A lone phenylalanine, set in a loop, is the only aromatic residue in this arginine-rich site on cytochrome b-c1 complex subunit 7 from flowering plants (Mesangiospermae). The binder is a 122-residue nanobody. All structures and effects on binding are a prediction model's estimates, and none has been measured.

Target sequence: MASLLKAFIDPKKNFLARMHMKAISTRLRRYGLRYDDLYDQYYSMDIKEAMNRLPREVVDARNQRLKRAMDLSMKHEYLPKDLQAVQTPFRGYLQDMLALG

Starting nanobody: EVQLVESGGGLVQPGGSLRLSCAASGFSVSTNPMGWFRQAPGQEREFVAWIDHADGDKWYSDSAKGRFTISRDNAKNTVYLQMNSLKPEDTGVYFCAKKDDAYDEWPPKYSWGQGTQVTVSS

This is the structural model for those sequences.
């Protein structure tokens, strides 16, 4: 788990943190996933409760992204490059729900 | 209301350059991913270029890479496509697009402009 406080102290670590987030974005785009899709209810009770509050449409979209990613992974394939480009891997839906309380 | 207005198209000789503009209203280009598609007669719209809102990362189709540059001016709420080394194959109507899909539904949903014609011929 990277320390955000150390990133503020060392400019080289700020660059490395940015490169790390870019690498995560690249992998998420390849499978059509969002970062929030990686959490599940076994991760913590707060996540389970936040997921229970999600609108049905958000849950259905999450499930469809996970199914597509599973199919791509099993076939050793990625989304076409043009679809990778239009993904929004860091558009949150659990963090927004937690922030609303 | 979301509106996208393209301009800057025209007739140009092979090897020439054009700069397309997409003036946006009803939303901010700084917080919405946007891009350009094109459509040749009898063809489906094809992806050309994309600019992500978060870090300004840019994406290009294989045919556009190295020749086209997407950019934005947040103060003017405008996205640009600089097209260099134009080829007859680049002929078509160029559409500005804003992604509407908050849920990344398949297929993606876009708001489109009216399009601007680009014709590359001798």
């Amino acid at each position: 788990m990277a320390s955000l406080l150390k990133a503020f102290i060392d400019p080289k670590k700020n660059f490395l943190a940015r490169m790390h987030m870019k690498a995560i974005s690249t992998r998420l785009r390849r499978y059509g996933l969002r970062y929030d899709d990686l959490y599940d209810q076994y991760y913590s009770m707060d996540i389970k409760e936040a997921m229970n509050r999600l609108p049905r449409e958000v849950v259905d979209a999450r499930n469809q992204r996970l199914k597509r990613a599973m199919d791509l992974s099993m076939k050793h394939e990625y989304l076409p490059k043009d679809l990778q480009a239009v993904q929004t891997p860091f558009r949150g839906y659990l963090q927004d729900m937690l922030a609303l309380g | 209301e979301v509106q996208l207005v393209e301009s800057g198209g025209g007739l140009v000789q092979p090897g020439g350059s054009l700069r397309l503009s997409c003036a946006a209203s009803g939303f901010s280009v700084s917080t919405n991913p946007m891009g350009w598609f094109r459509q040749a007669p009898g063809q489906e719209r094809e992806f050309v270029a994309w600019i992500d809102h978060a870090d300004g990362d840019k994406w290009y189709s294989d045919s556009a890479k190295g020749r086209f540059t997407i950019s934005r001016d947040n103060a003017k709420n405008t996205v640009y496509l600089q097209m260099n080394s134009l080829k007859p194959e680049d002929t078509g109507v160029y559409f500005c697009a804003k992604k509407d899909d908050a849920y990344d539904e398949w297929p993606p949903k876009y708001s489109w402009g009216q399009g601007t014609q680009v014709t590359v011929s001798s």

Numbering runs sequentially along each chain, without an antibody scheme. The nanobody meets the target through CDR2, CDR3 and framework residue Phe47. Each mutant is made from, and compared with, the best design so far, called the baseline.

Tyrosine in place of Ala54, with glutamate in place of both Asp57 and Ala102, seems to help predicted binding. In CDR2, Tyr54 reaches target Phe90, while Glu57 only grazes target Lys22, formerly a salt-bridge partner. In CDR3, Glu102 keeps the backbone hydrogen bond to target Arg34. The aromatic contact may contribute, but no substitution is isolated. All three enter the baseline.

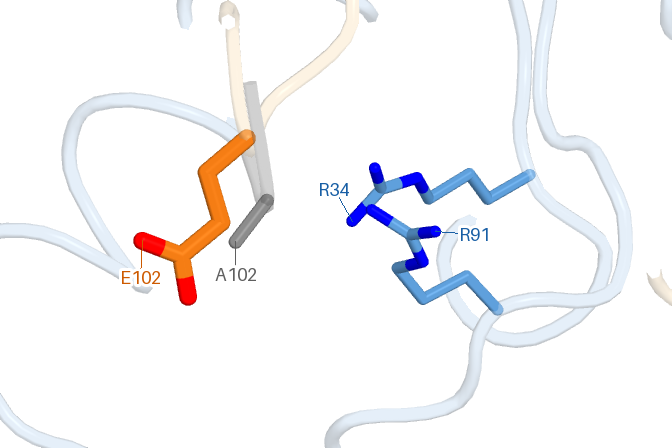
Glutamate (orange) in place of Ala102 (gray), with target Arg34 and Arg91 (blue). Only one of the repeated predictions is pictured each time, with dashes for its possible hydrogen bonds; the description keeps to bonds found in a majority of the models.

The mutant with histidine in place of Asp52, set against the baseline, is a weaker binder in the model. This CDR2 histidine hydrogen-bonds to target Arg29 and the Ala85 backbone and touches Val86, but the salt bridge to Arg29 is gone. Charge pairing appears to outweigh the added contacts.

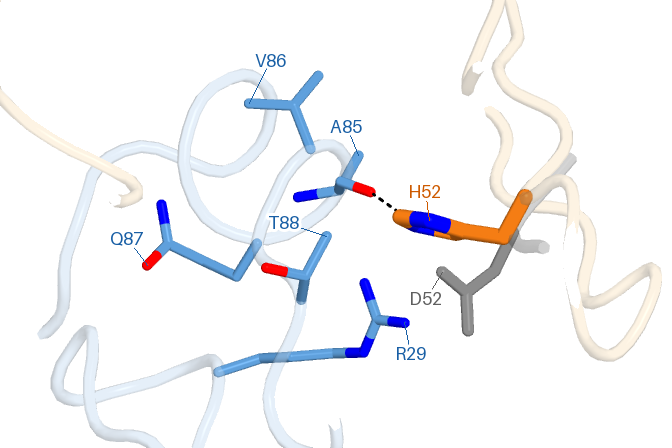
Histidine in place of Asp52, with target Arg29, Ala85 and Val86.

For glutamate in place of Trp59, the computed verdict is neutral. This CDR2 position still rests against target Arg29 and Ala85 and gains salt bridges to Lys22 and Arg29. These may only compensate for losing the broad ring, and tryptophan stays.

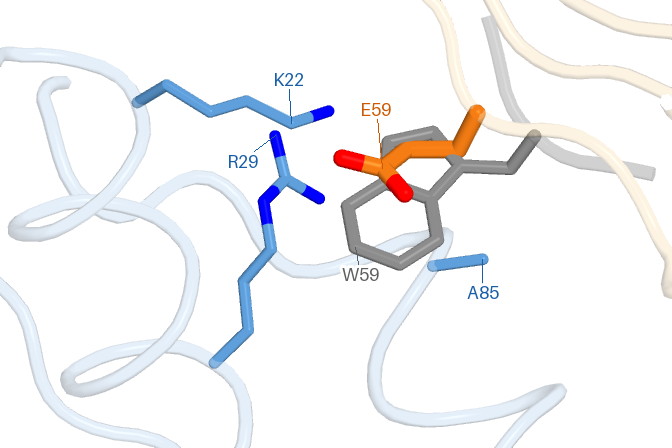
Glutamate in place of Trp59, with target Lys22, Arg29 and Ala85.

According to the prediction, arginine in place of Tyr103 makes the binder worse at holding the target. The CDR3 tyrosine lies on the target's helical Glu57, Val58 and Ala61, its backbone bonded to Arg65. Arginine finds no lasting partner, and neighboring binder residues lose backbone bonds to target Arg34 and Arg68. A positive charge among these arginines may unsettle the loop.

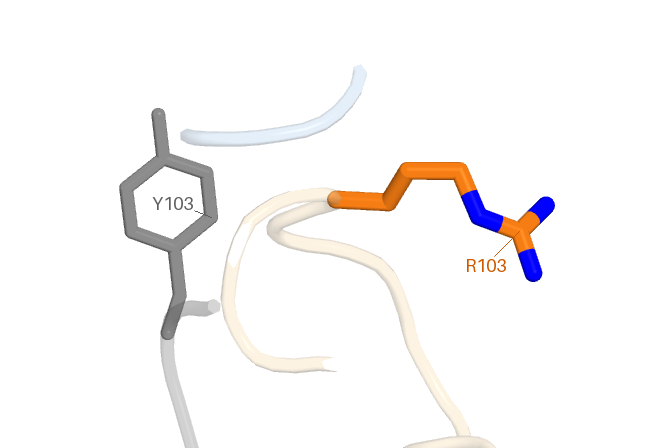
Arginine in place of Tyr103, with the earlier binder overlaid on the new pose.

With aspartate in place of the binder's Glu57, modelled binding is on par with the baseline. Glutamate only brushes target Lys22 and Ser25, and aspartate makes no stable contact. This reversal suggests that the earlier gain comes from Tyr54, Glu102 or both. Glu57 is retained.

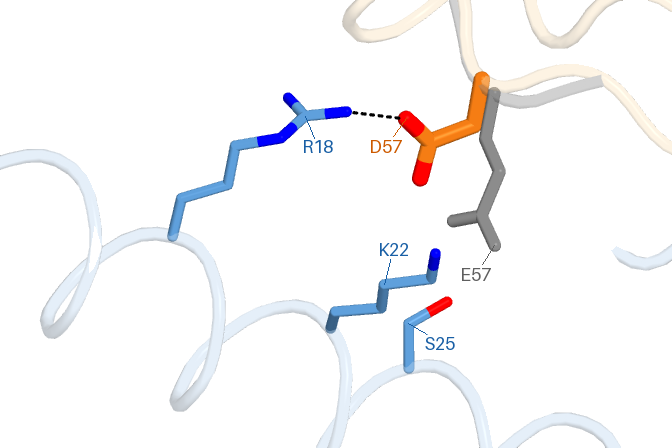
Aspartate in place of binder Glu57, with target Arg18, Lys22 and Ser25.

The mutant with aspartate in place of both Asn32 and Lys99, plus leucine in place of Trp106, is predicted to bind far less tightly. In the baseline, CDR1's Asn32 has no steady partner, while in CDR3 Lys99 bonds to the backbone of target Val86 and Trp106 touches target Leu83. The mutant cannot be placed reliably, so contacts cannot identify the cause.

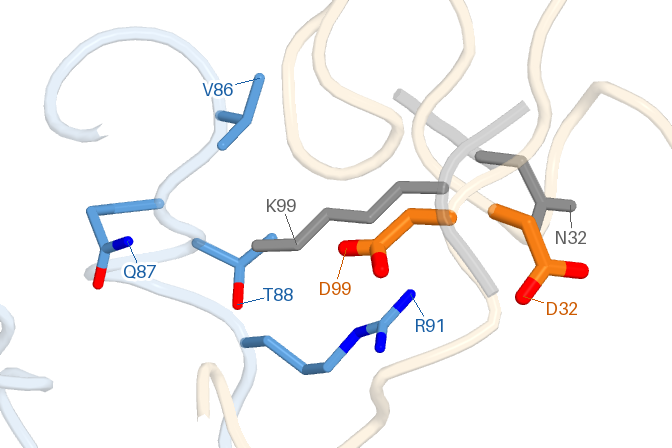
Aspartate in place of Lys99 and Asn32, with target Val86, Gln87, Thr88 and Arg91.

Tyrosine in place of Asp52, proline in place of His53 and arginine in place of Lys99 together seem to hurt predicted binding badly. No dependable complex emerges. The substitutions remove the acidic partner of target Arg29 and alter the side chain holding target Val86. His53 only skims the target, though proline could distort CDR2. Their shares of the loss are unknown.

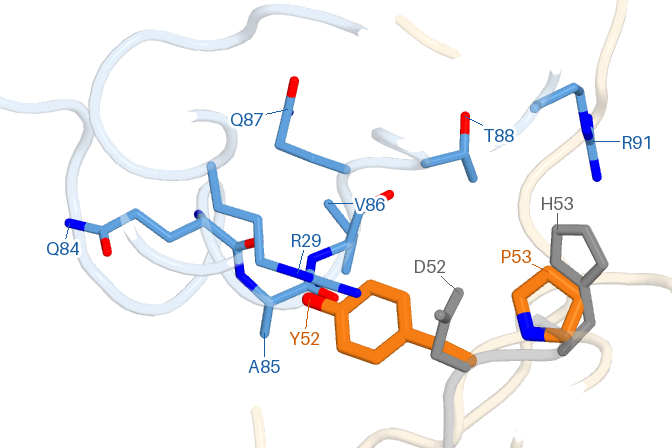
Tyrosine in place of Asp52 and proline in place of His53, overlaid on the earlier pose, with target Arg29, Thr88 and Arg91.

Set against the baseline, the mutant with tyrosine in place of Trp59 is a stronger predicted binder. Tyrosine preserves the packing against target Arg29 and Ala85 and adds a hydrogen bond to Arg29. Combining a ring with a polar bond may explain its advantage over both tryptophan and glutamate. Tyr59 joins the baseline.

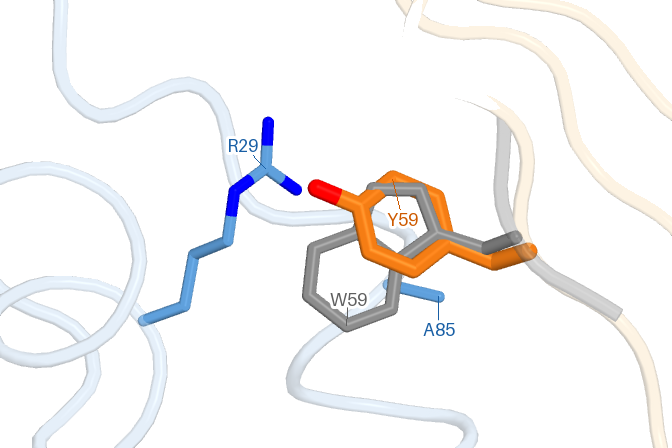
Tyrosine in place of Trp59, with target Arg29 and Ala85.

For leucine in place of Tyr103, the modelled verdict is neutral. Leucine touches only target Glu57, and binder Asp104 loses its backbone bond to target Arg68 and its packing against Thr88. The contacts do not explain why these losses are tolerated. Tyrosine stays.

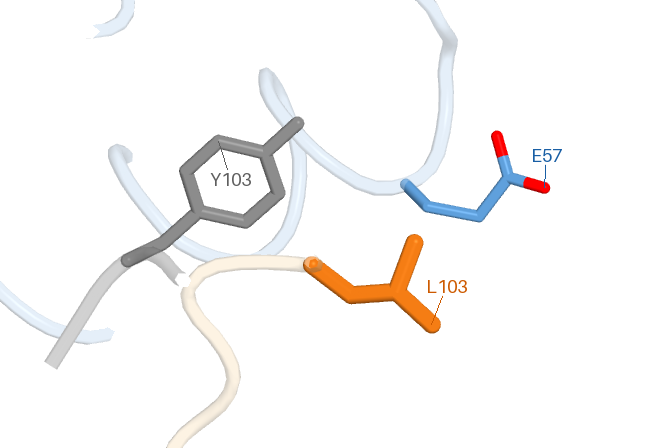
Leucine in place of Tyr103, with target Glu57 and the earlier binder overlaid on the new pose.

According to the prediction, leucine in place of Asp52 makes the binder much worse at holding the target. Its position on the target becomes uncertain. Leucine offers target Arg29 neither aspartate's charge nor histidine's hydrogen bond, which plausibly explains the steeper loss.

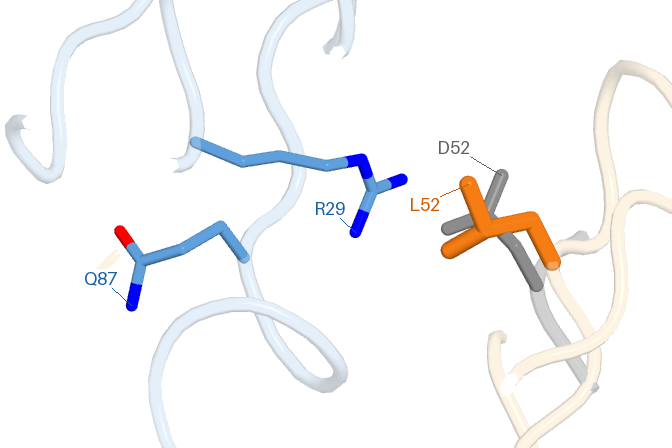
Leucine in place of Asp52, with target Arg29 and Gln87.

With leucine in place of Trp106 on its own, computed binding is stronger than the baseline's. Leucine keeps the contact with target Leu83 and also settles against Arg68, suggesting that a smaller hydrophobe fits better. The earlier triple mutant containing it therefore probably suffers from Asp32, Asp99 or both. Leu106 is carried forward.

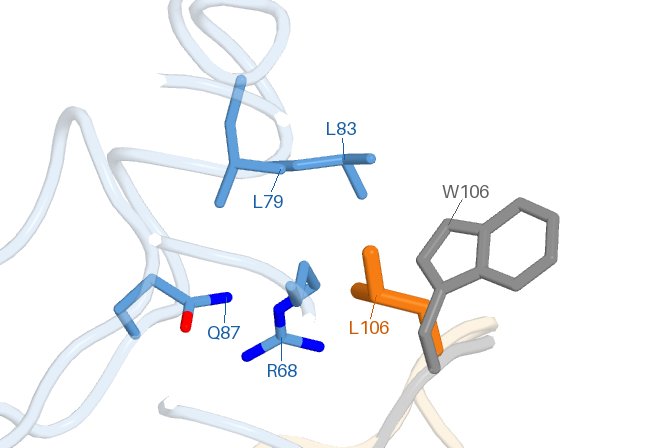
Leucine in place of Trp106, with target Arg68, Leu79 and Leu83.

The mutant with glutamate in place of Asp100, asparagine in place of Asp104 and tyrosine in place of Leu106 is expected to bind far less tightly. Among these CDR3 positions, 100 has no stable contact either way. Asn104 hydrogen-bonds to target Gln87 and Thr88 but lacks the salt bridge to Arg34, while Tyr106 loses target Leu83. Either loss could matter.

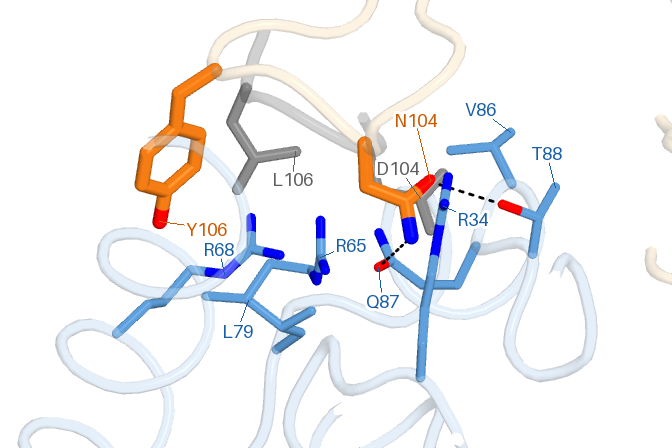
Asparagine in place of Asp104 and tyrosine in place of Leu106, with target Arg34, Arg68, Gln87 and Thr88.

Aspartate in place of Glu105 seems to hurt modelled binding. Both versions of this CDR3 residue merely graze target Arg68, so the contacts leave the result unexplained.

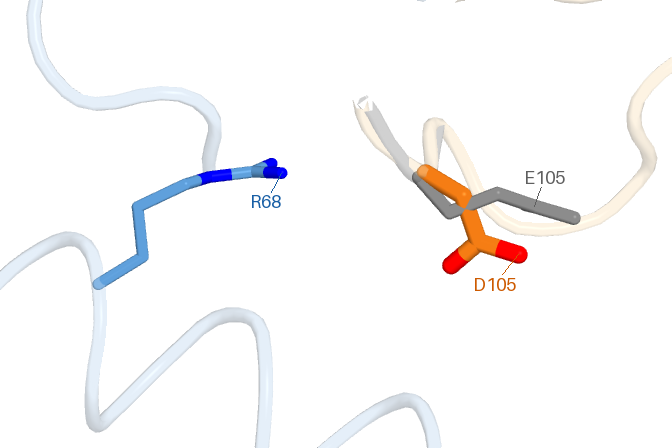
Aspartate in place of Glu105, with target Arg68.

The mutant with glutamine in place of Tyr59, histidine in place of Asp104 and aspartate in place of Glu105 is a far weaker predicted binder than the baseline. The nanobody shifts, Gln59 lacks the hydrogen bond to target Arg29, and His104 holds none of aspartate's partners. Asp105 takes over the salt bridge to target Arg34, apparently without making up the difference.

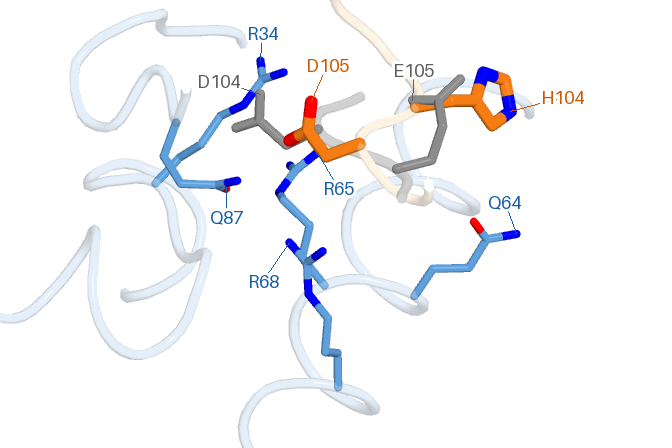
Histidine in place of Asp104 and aspartate in place of Glu105, with target Arg34, Arg65 and Arg68 and the earlier binder overlaid on the new pose.

For glycine in place of Asp104, the computed verdict is unfavorable. The backbone bond to target Arg68 survives, but the salt bridge to Arg34 and the hydrogen bonds to Thr88 vanish. This single substitution points to the value of the aspartate side chain itself.

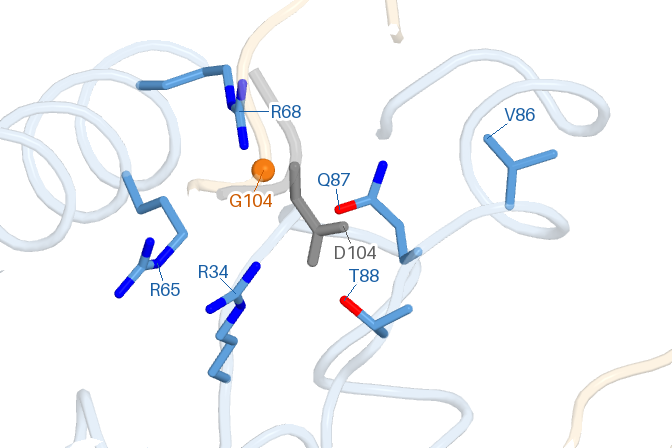
Glycine in place of Asp104, with target Arg34, Arg68 and Thr88.

According to the prediction, phenylalanine in place of Tyr59, aspartate in place of Tyr103 and asparagine in place of Pro108 make the binder much worse at holding the target. Phe59 still packs but cannot hydrogen-bond to target Arg29. In CDR3, Asp103 largely leaves the target helix and Asn108 scarcely reaches target Leu83, where proline rests. No single substitution can be blamed.

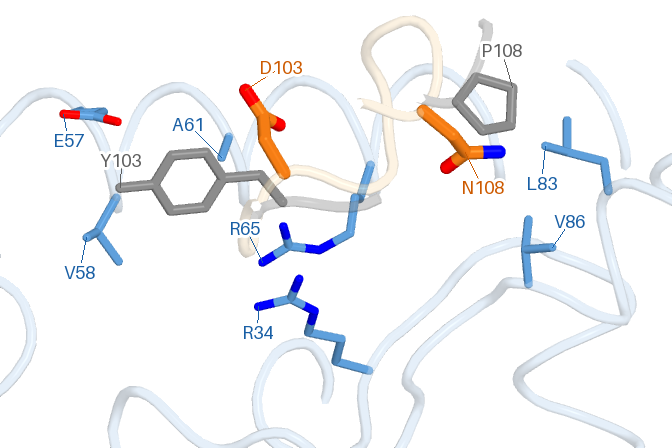
Aspartate in place of Tyr103 and asparagine in place of Pro108, with target Glu57, Ala61 and Leu83.

With glycine in place of Leu106, predicted binding is far weaker than the baseline's. Glycine loses target Leu83 and hardly meets Arg68, although binder Glu105 gains contacts with target Ala61 and Gln64. Lost hydrophobic packing and a looser loop are plausible causes.

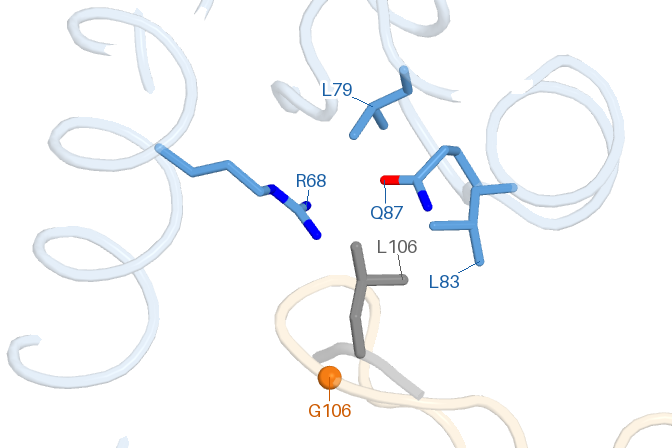
Glycine in place of Leu106, with target Arg68, Leu79 and Leu83.

The best design overall carries Tyr54, Glu57, Tyr59, Glu102 and Leu106. It is predicted to bind far better than the starting nanobody, with a confidently modelled interface.

Final nanobody: EVQLVESGGGLVQPGGSLRLSCAASGFSVSTNPMGWFRQAPGQEREFVAWIDHYDGEKYYSDSAKGRFTISRDNAKNTVYLQMNSLKPEDTGVYFCAKKDDEYDELPPKYSWGQGTQVTVSS

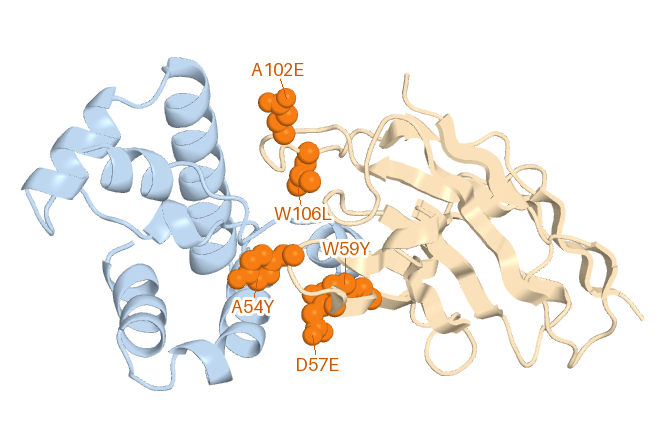
The final complex, with the target pale blue, the binder pale orange and side chains that differ from the start as orange spheres.

The predictions favor a binder that meets the target's arginines with well-placed acids: Asp52 for target Arg29, and Asp104 for target Arg34 and nearby Thr88. They prefer tyrosine at binder position 59, where it both packs and hydrogen-bonds, and a medium-sized hydrophobe at 106, against target Arg68 and Leu83. Position 103 accepts tyrosine or leucine, position 57 takes either acid, and position 105 prefers glutamate to aspartate.

The binder's Phe47, Trp50, Lys99 and Pro108 cover the target from Asp82 to Thr88, and its Tyr54 meets target Phe90, though none of these is tested alone. The predictions argue against removing the acid at 52 or 104, placing arginine at 103, or stripping the side chain from 106.